Edits to a minibinder against a PPC domain-containing protein

The starting design is a 91-residue helical minibinder that lays its first two helices against a PPC domain-containing protein. All structures and effects on binding described here are computed, not measured.

Target: MKRYSLVSPSLGPDMEWTRSGDDVFVRLDPGEEIHATLQLLADEIGFDAAAITSGIGRTRNSTYGYMDDNHRYHRVTLDGGSELVTLQGNLARRESGEAFTHLHATFSDDDLKPHAGHMFSATVHVVAEIHLRLLTEAIMTRCPLENSEFVALKFD

Starting design: GKELTAEEKEEQKEARKELMEEYREFRRQARRFKIDNPEDEPIIEELKALIAKYWKILRNKDLSAKEYEKAIEELRKLKAAVEEFMEKQQQ

Computed backbone of the complex, before any changes:
């Protein structure tokens, strides 16, 4: 059982969450990586499909990018901290049953310049507060495509 | 696939939903097993394979209600066996 902690003198890297119906809010703590932690949350709560509708906080060394015309990803890392201004996407399952998150984000650097794209990783520096809307009866599967780094979303 | 009546489609939908609930319980059980028994790699791998198997069954929208119900019965037996194993490890 995860402990709810409102204030701690030493920050533990344990996420905490609450659920109301099909709405989940999760707080990620320093050192937690967003993709990995949302995937862990899916297994802890026991859902297989969700929309990530919002996320805000402050991350560090966030890696984002885009897919080129040859279906290859290009990545850039923002060194140091940035504000997490938007986070959106979905959670589904691979053919193995393992969780898969597809996320796009907007980061604001310390000059308040925006940086946006496909999010490959982002480590929480201060906090991330994320809302998920669960799709408890949907089957969404991530399936690899030939000659592409994109993993396709399919519905059953 | 034979065309299903409206009643048969509803029965299929309900059976698939029930299998999904059983499957989610199984995933939670498998997760508890990994947390409590992280060094039991052969069993952890077997649980992963079973998770993939029943996920594949859930993805198959062409199964009849009876076929989903059979999977439910099998999965219930698996969950009982895993629970029994975990209880013996606590002794």
């Amino acid at each position: 059982m995860k402990r709810y902690s409102l204030v701690s003198p030493s920050l533990g890297p344990d996420m905490e969450w609450t659920r109301s119906g099909d709405d989940v809010f999760v707080r990620l703590d320093p050192g937690e990586e967003i993709h990995a932690t949302l995937q862990l949350l899916a297994d802890e709560i026991g859902f297989d499909a969700a929309a990530i509708t919002s996320g805000i906080g402050r991350t560090r060394n966030s890696t984002y990018g885009y897919m080129d015309d040859n279906h290859r990803y290009h990545r850039v890392t923002l060194d140091g901290g940035s504000e997490l201004v938007t986070l959106q996407g979905n959670l589904a399952r691979r053919e193995s049953g393992e969780a898969f998150t597809h996320l796009h984000a907007t980061f604001s650097d310390d000059d308040l310049k925006p940086h946006a794209g496909h999010m490959f990783s982002a480590t929480v520096h201060v906090v991330a507060e994320i809302h998920l809307r669960l799709l408890t009866e949907a089957i969404m599967t991530r399936c690899p495509l030939e000659n592409s780094e994109f993993v396709a979303l399919k519905f059953d | 696939g034979k065309e299903l009546t409206a009643e048969e489609k509803e029965e299929q939908k309900e059976a698939r939903k029930e299998l999904m609930e059983e499957y989610r319980e199984f995933r939670r059980q498998a997760r508890r097993f990994k947390i409590d028994n992280p060094e039991d790699e052969p069993i952890i791998e077997e649980l992963k394979a079973l998770i993939a198997k029943y996920w594949k069954i859930l993805r198959n929208k062409d199964l009849s209600a009876k076929e989903y119900e059979k999977a439910i019965e099998e999965l219930r037996k698996l969950k009982a066996a895993v629970e029994e194993f975990m209880e013996k490890q606590q002794q």

On binder helix 1, K17, R24, R27 and R31 form salt bridges with target E137, D48, D43 and E44, respectively, while M20 rests on target E137 and I139. On helix 2, A52 meets target S96, W55 lies among target residues including R93 and I139, and R59 pairs with target E95 and D156. Every edit is to the binder and is compared with the working design, the best so far.

Round 1 tries M20→Y + R27→D. M20 covers target E137 and I139, and R27 pairs with target D43 and hydrogen-bonds to the G97 backbone. Predicted binding is greatly reduced. No reliable pose emerges. An aspartate facing an acidic patch is a plausible cause, though the bulkier tyrosine may contribute.

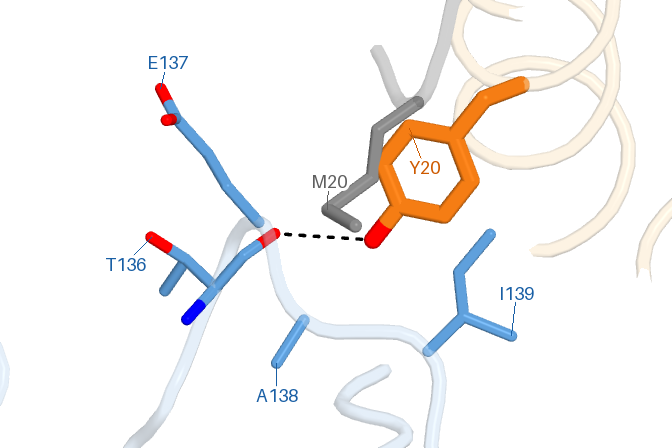
M20→Y near target E137 and I139, with the old side chain gray, the new one orange and target residues blue. In every panel, a dashed line is a polar contact in that particular model; a bond that most other predictions lack is treated as absent in the text.

Round 2 makes R27→M + W55→F, replacing the partner of target D43 and a ring that touches target D48, R93, E95, G97 and I139 and hydrogen-bonds to the R94 backbone. The pair is expected to hurt. The model cannot place this binder with confidence, and the cost of the lost charge cannot be separated from that of the smaller ring.

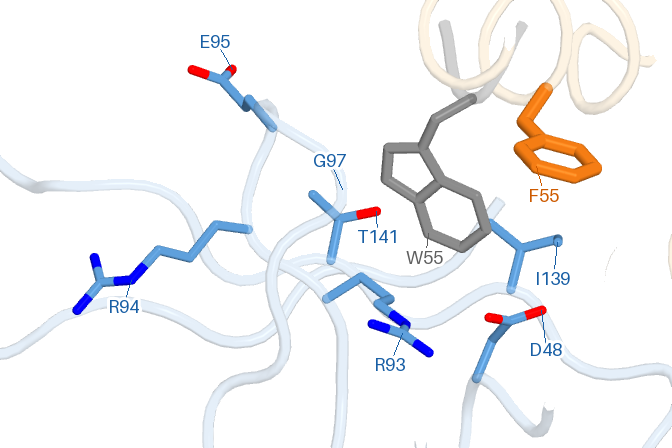
W55→F laid onto the earlier design's pose, with target R93, R94, E95 and I139.

In round 3 the edits are R31→V + E87→K. R31 lies against target D43 and E44, forming a salt bridge with the latter, while E87 on helix 3 has no lasting target contact. Predicted binding is greatly improved, and this becomes the working design. V31 touches only D43, and K87 stays off the interface. Binder R27 trades its bond to target G97 for a salt bridge with D48, and binder R28 reaches the target I45 backbone, although R59 loses contacts. A compact valine may let helix 1 settle better, but neither edit is tested alone.

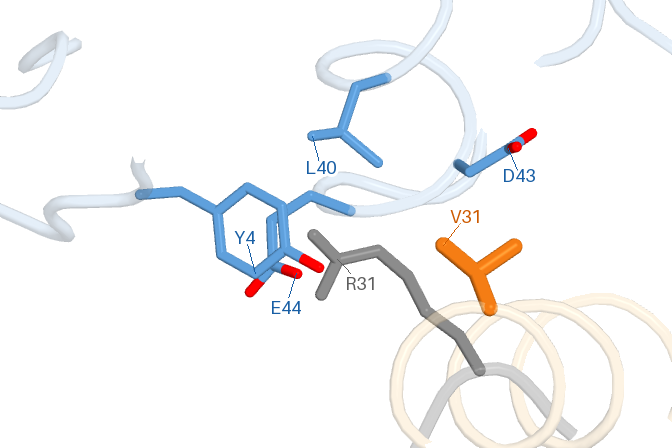
R31→V beside target L40, D43 and E44.

Round 4 tests K79→M at a helix 3 position with no regular target partner. The edit is predicted to be deleterious. M79 has no such partner either, so the contacts leave the result unexplained.

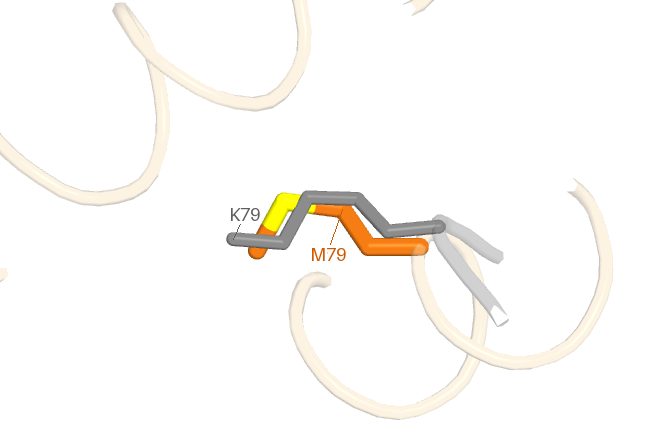
K79→M, with no target residue close enough to draw.

Round 5 combines Y23→F + R59→E. Y23 only grazes target G97, and R59 now leans on target I139. This is computed to be strongly unfavorable. No dependable pose is found. Glutamate near target E95 and D156 could be repelled, although the missing tyrosine hydroxyl may also matter.

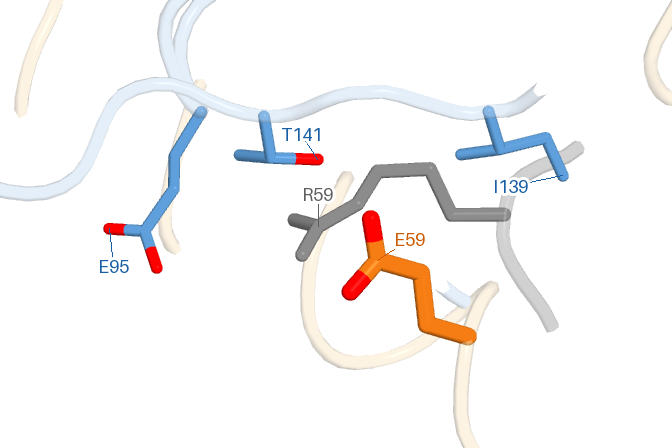
R59→E near target E95, I139 and T141.

Round 6 makes V31→A, shortening a side chain that rests on target D43. Predicted binding is reduced. Alanine still touches D43, but the pose shifts: binder R27 swaps target D48 for the G97 backbone, and binder R28 loses a hydrogen bond to the target E44 backbone. Valine's extra bulk probably holds the helix where those arginines work best.

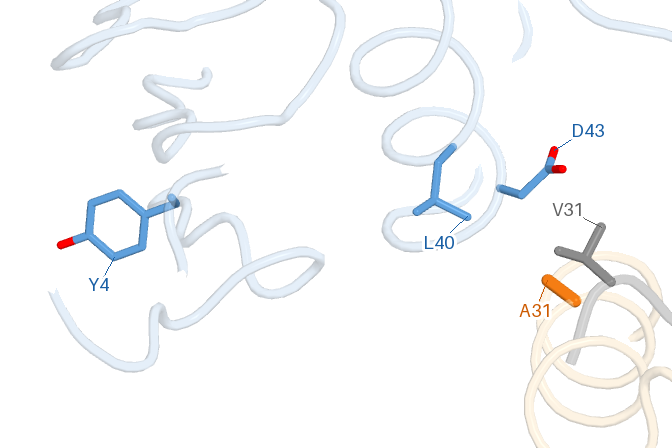
V31→A beside target L40 and D43.

Round 7 brings R16→M + R27→H. R16 just brushes target I139, whereas R27 bridges target D43 and D48 and lies against R93. The combination is expected to hurt badly. It yields no trustworthy pose. Histidine, shorter and mostly uncharged, seems unlikely to span both acids, though the edit at 16 may share the cost.

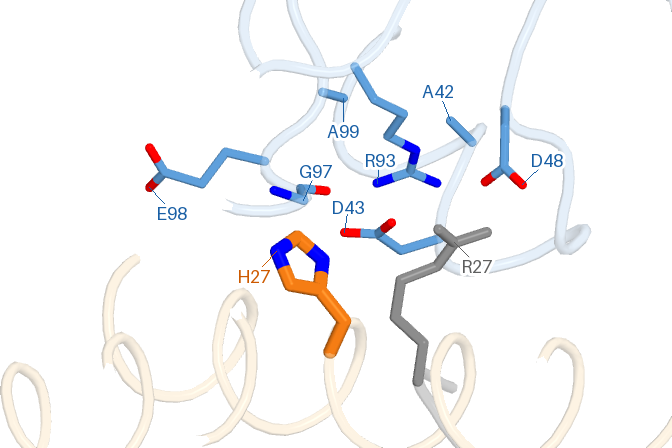
R27→H among target D43, D48, R93 and G97.

Round 8 tries Q29→M + D36→A, at two helix 1 positions without a persistent target contact. The pair is predicted to be beneficial and joins the working design. Neither new residue engages the target. Instead, binder R32 gains a salt bridge with target E44 and W55 adds contacts with target E95 and S96, while binder R24 and A52 each lose one. Any effect appears indirect, perhaps because both new residues favor a helix and one negative charge is gone.

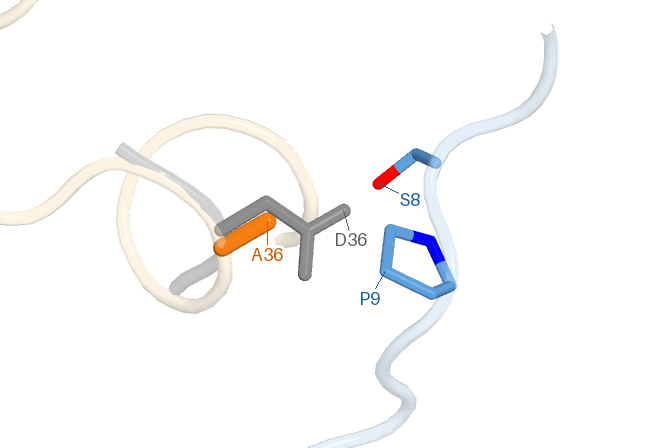
D36→A near target S8 and P9, with the old binder laid onto the new pose.

Round 9 pairs R59→Q + Q90→R. R59 currently hydrogen-bonds to target T141 and forms a salt bridge with D156, and Q90 has no stable partner. The result is computed to be unfavorable. Q59 only skims target E95, T141 and D156, and R90 stays clear. Binder R16 picks up D156, but apparently cannot make up for the lost reach and charge at 59.

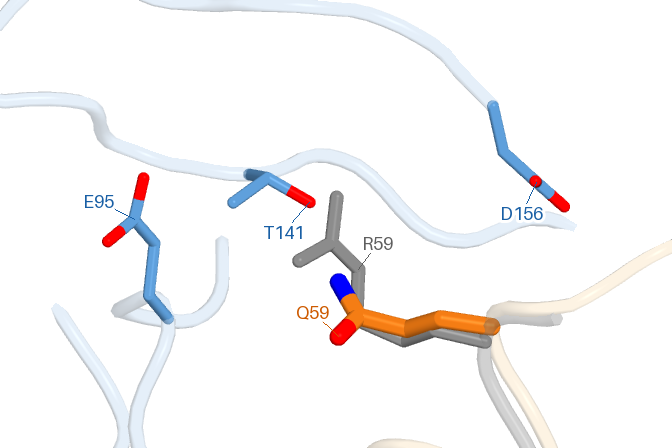
R59→Q near target E95, T141 and D156.

Round 10 applies W55→F alone. The tryptophan touches target D48, R93, S96, G97 and I139 and hydrogen-bonds to the R94 and E95 backbones. The edit is expected to help, and it is carried forward. F55 gives up those bonds and sits against target R93, E95, G97, I139 and T141, while binder A52 regains target S96. The smaller ring may fit more snugly. This points to R27→M as the liability in round 2, although the surrounding design has changed since then.

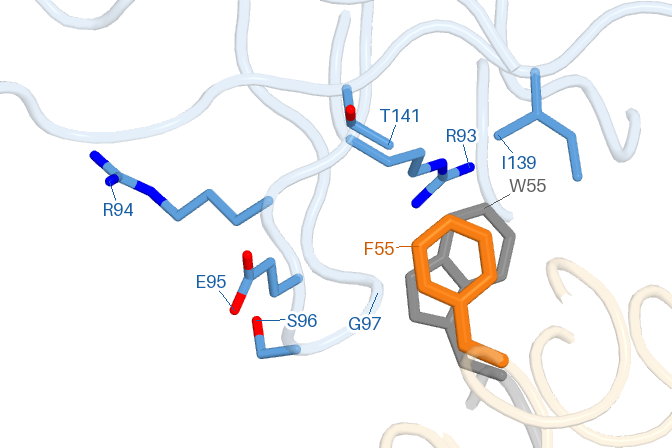
W55→F among target R93, E95, G97, I139 and T141.

Round 11 tests R27→Y + R32→V, replacing the arginine that pairs with target D43 and D48 and the one that pairs with E44. Predicted binding is sharply reduced. Y27 merely rests on D43, and the binder shifts, bringing V32 and E25 onto target Y4 and pulling M20 off target E137 and I139. Removing three salt bridges probably frees helix 1 to slide.

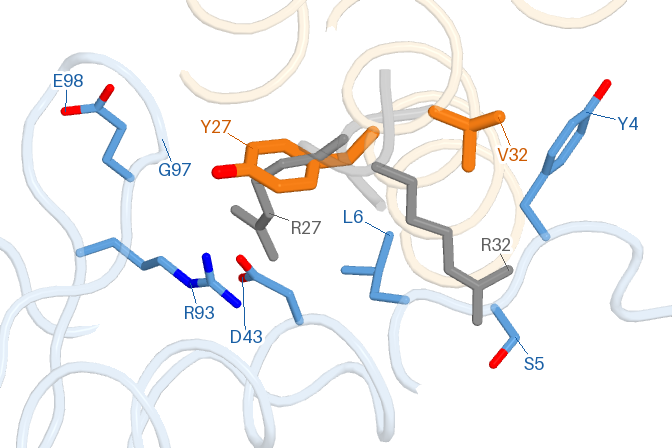
R27→Y + R32→V, with target Y4, D43 and R93.

In round 12 the edits are R27→Q + L58→I. R27 again starts between target D43 and D48, and L58 lies on target I139. Together they are predicted to be highly deleterious. I58 keeps its contact, and Q27 hydrogen-bonds to target D43, R93 and the G97 backbone, but binder M20 loses target E137. Neutral hydrogen bonds seem a poor substitute for two salt bridges, though the branched isoleucine could also disturb helix 2.

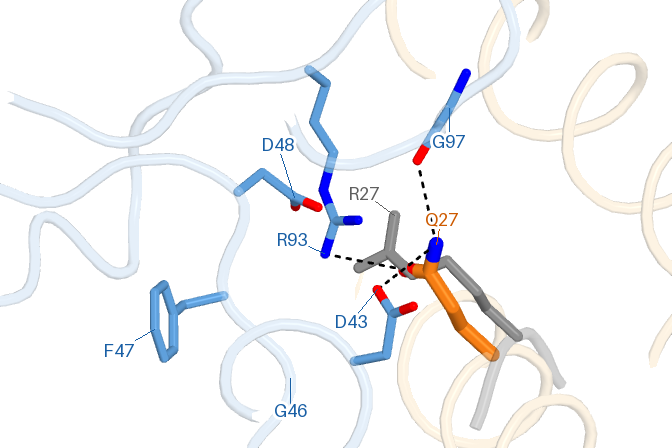
R27→Q among target D43, D48, R93 and G97.

Round 13 makes R28→G + F55→Y. R28 hydrogen-bonds to the target E44 and I45 backbones, and F55 occupies the site between target R93 and I139. This is expected to hurt considerably. G28 scarcely reaches target D43, while Y55 keeps most of the ring's contacts, exchanging target T141 for S96. Glycine is the likelier cause, since it removes hydrogen bonds and tends to loosen helices, but the added hydroxyl cannot be ruled out.

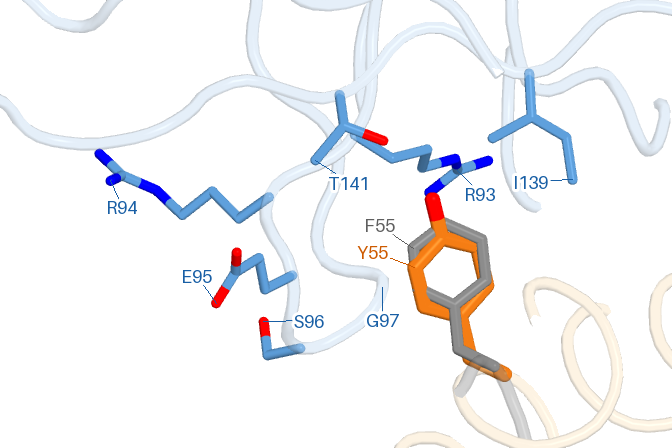
F55→Y among target R93, E95, S96, G97 and I139.

Round 14 tries R24→Y. The arginine lies on target G46, pairs with D48 and hydrogen-bonds to the T136 backbone. The edit is computed to be very unfavorable. Y24 touches target G46 and F47 and hydrogen-bonds to D48 and R93, yet the pose moves. Binder R27 loses its own salt bridge with D48, and M20 leaves target E137 and I139. A rigid, neutral ring probably cannot link D48 and T136 as arginine does.

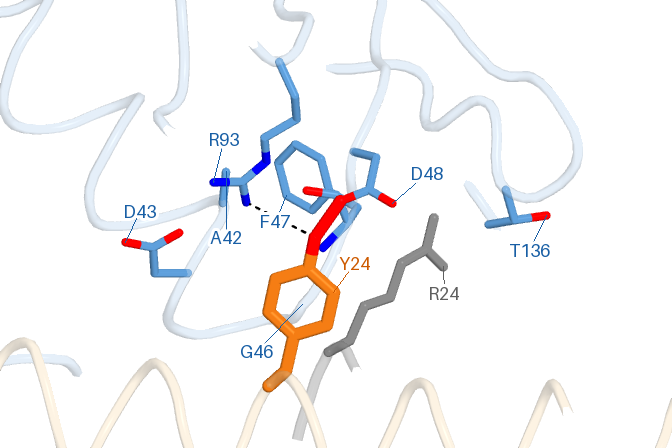
R24→Y near target G46, F47, D48, R93 and T136.

Round 15 combines I35→K + R59→Q. I35 lightly touches target L11 and L40, and R59 lies along target I139 and T141 and pairs with D156. Predicted binding is much reduced. K35 forms a salt bridge with target E44, but binder R32 loses that same partner. Q59 makes only glancing contacts, and binder K61 loses its bond to the target D156 backbone. As in round 9, binder R16 takes up D156, and weaker contact at 59 is a likely part of the loss.

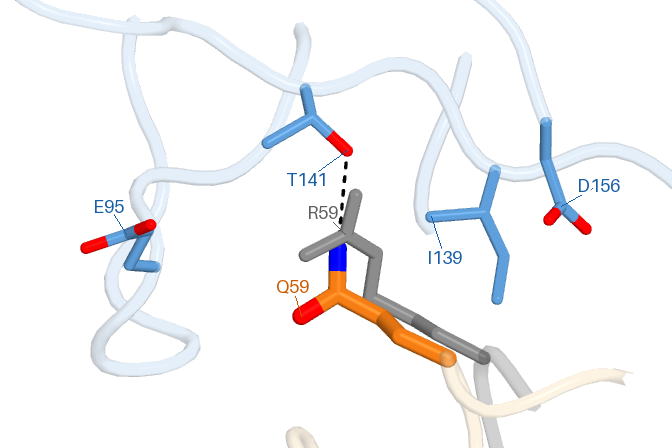
R59→Q near target E95, I139, T141 and D156.

The best design overall comes from round 10 and carries Q29→M + R31→V + D36→A + W55→F + E87→K. Its interface is modelled with confidence, and its predicted binding is greatly improved over the start.

Final design: GKELTAEEKEEQKEARKELMEEYREFRRMAVRFKIANPEDEPIIEELKALIAKYFKILRNKDLSAKEYEKAIEELRKLKAAVEEFMKKQQQ

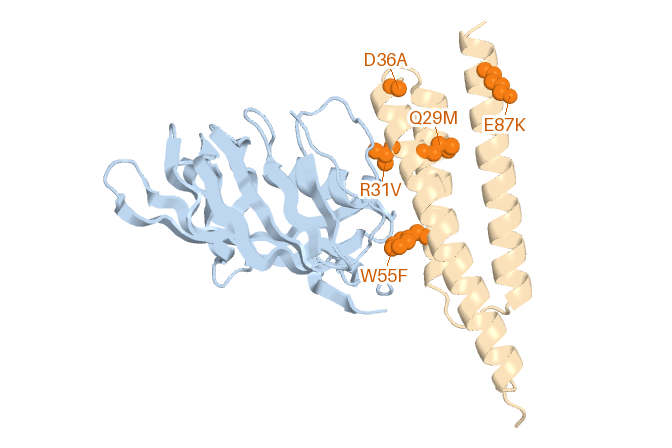
The final complex, with the target pale blue, the binder pale orange and side chains that differ from the start as orange spheres.

For this target, the predictions favor a row of arginines on binder helix 1: R24 facing target D48 and T136, R27 bridging D43 and D48 despite the nearby positive R93, R28 on the E44 and I45 backbones, and R32 pairing with E44. On helix 2, they favor R59 reaching target D156. The evidence is most direct for R24, which was edited alone. Every replacement at 27 and 59 lowers predicted binding, though always alongside another edit.

The predictions also favor well-sized nonpolar side chains: valine over alanine at binder position 31 against target D43, and phenylalanine over tryptophan at 55, with M20 and L58 retained on target I139. They argue against acidic or neutral replacements for the interface arginines, and against assuming that a new hydrogen bond or salt bridge is a gain when it displaces existing contacts.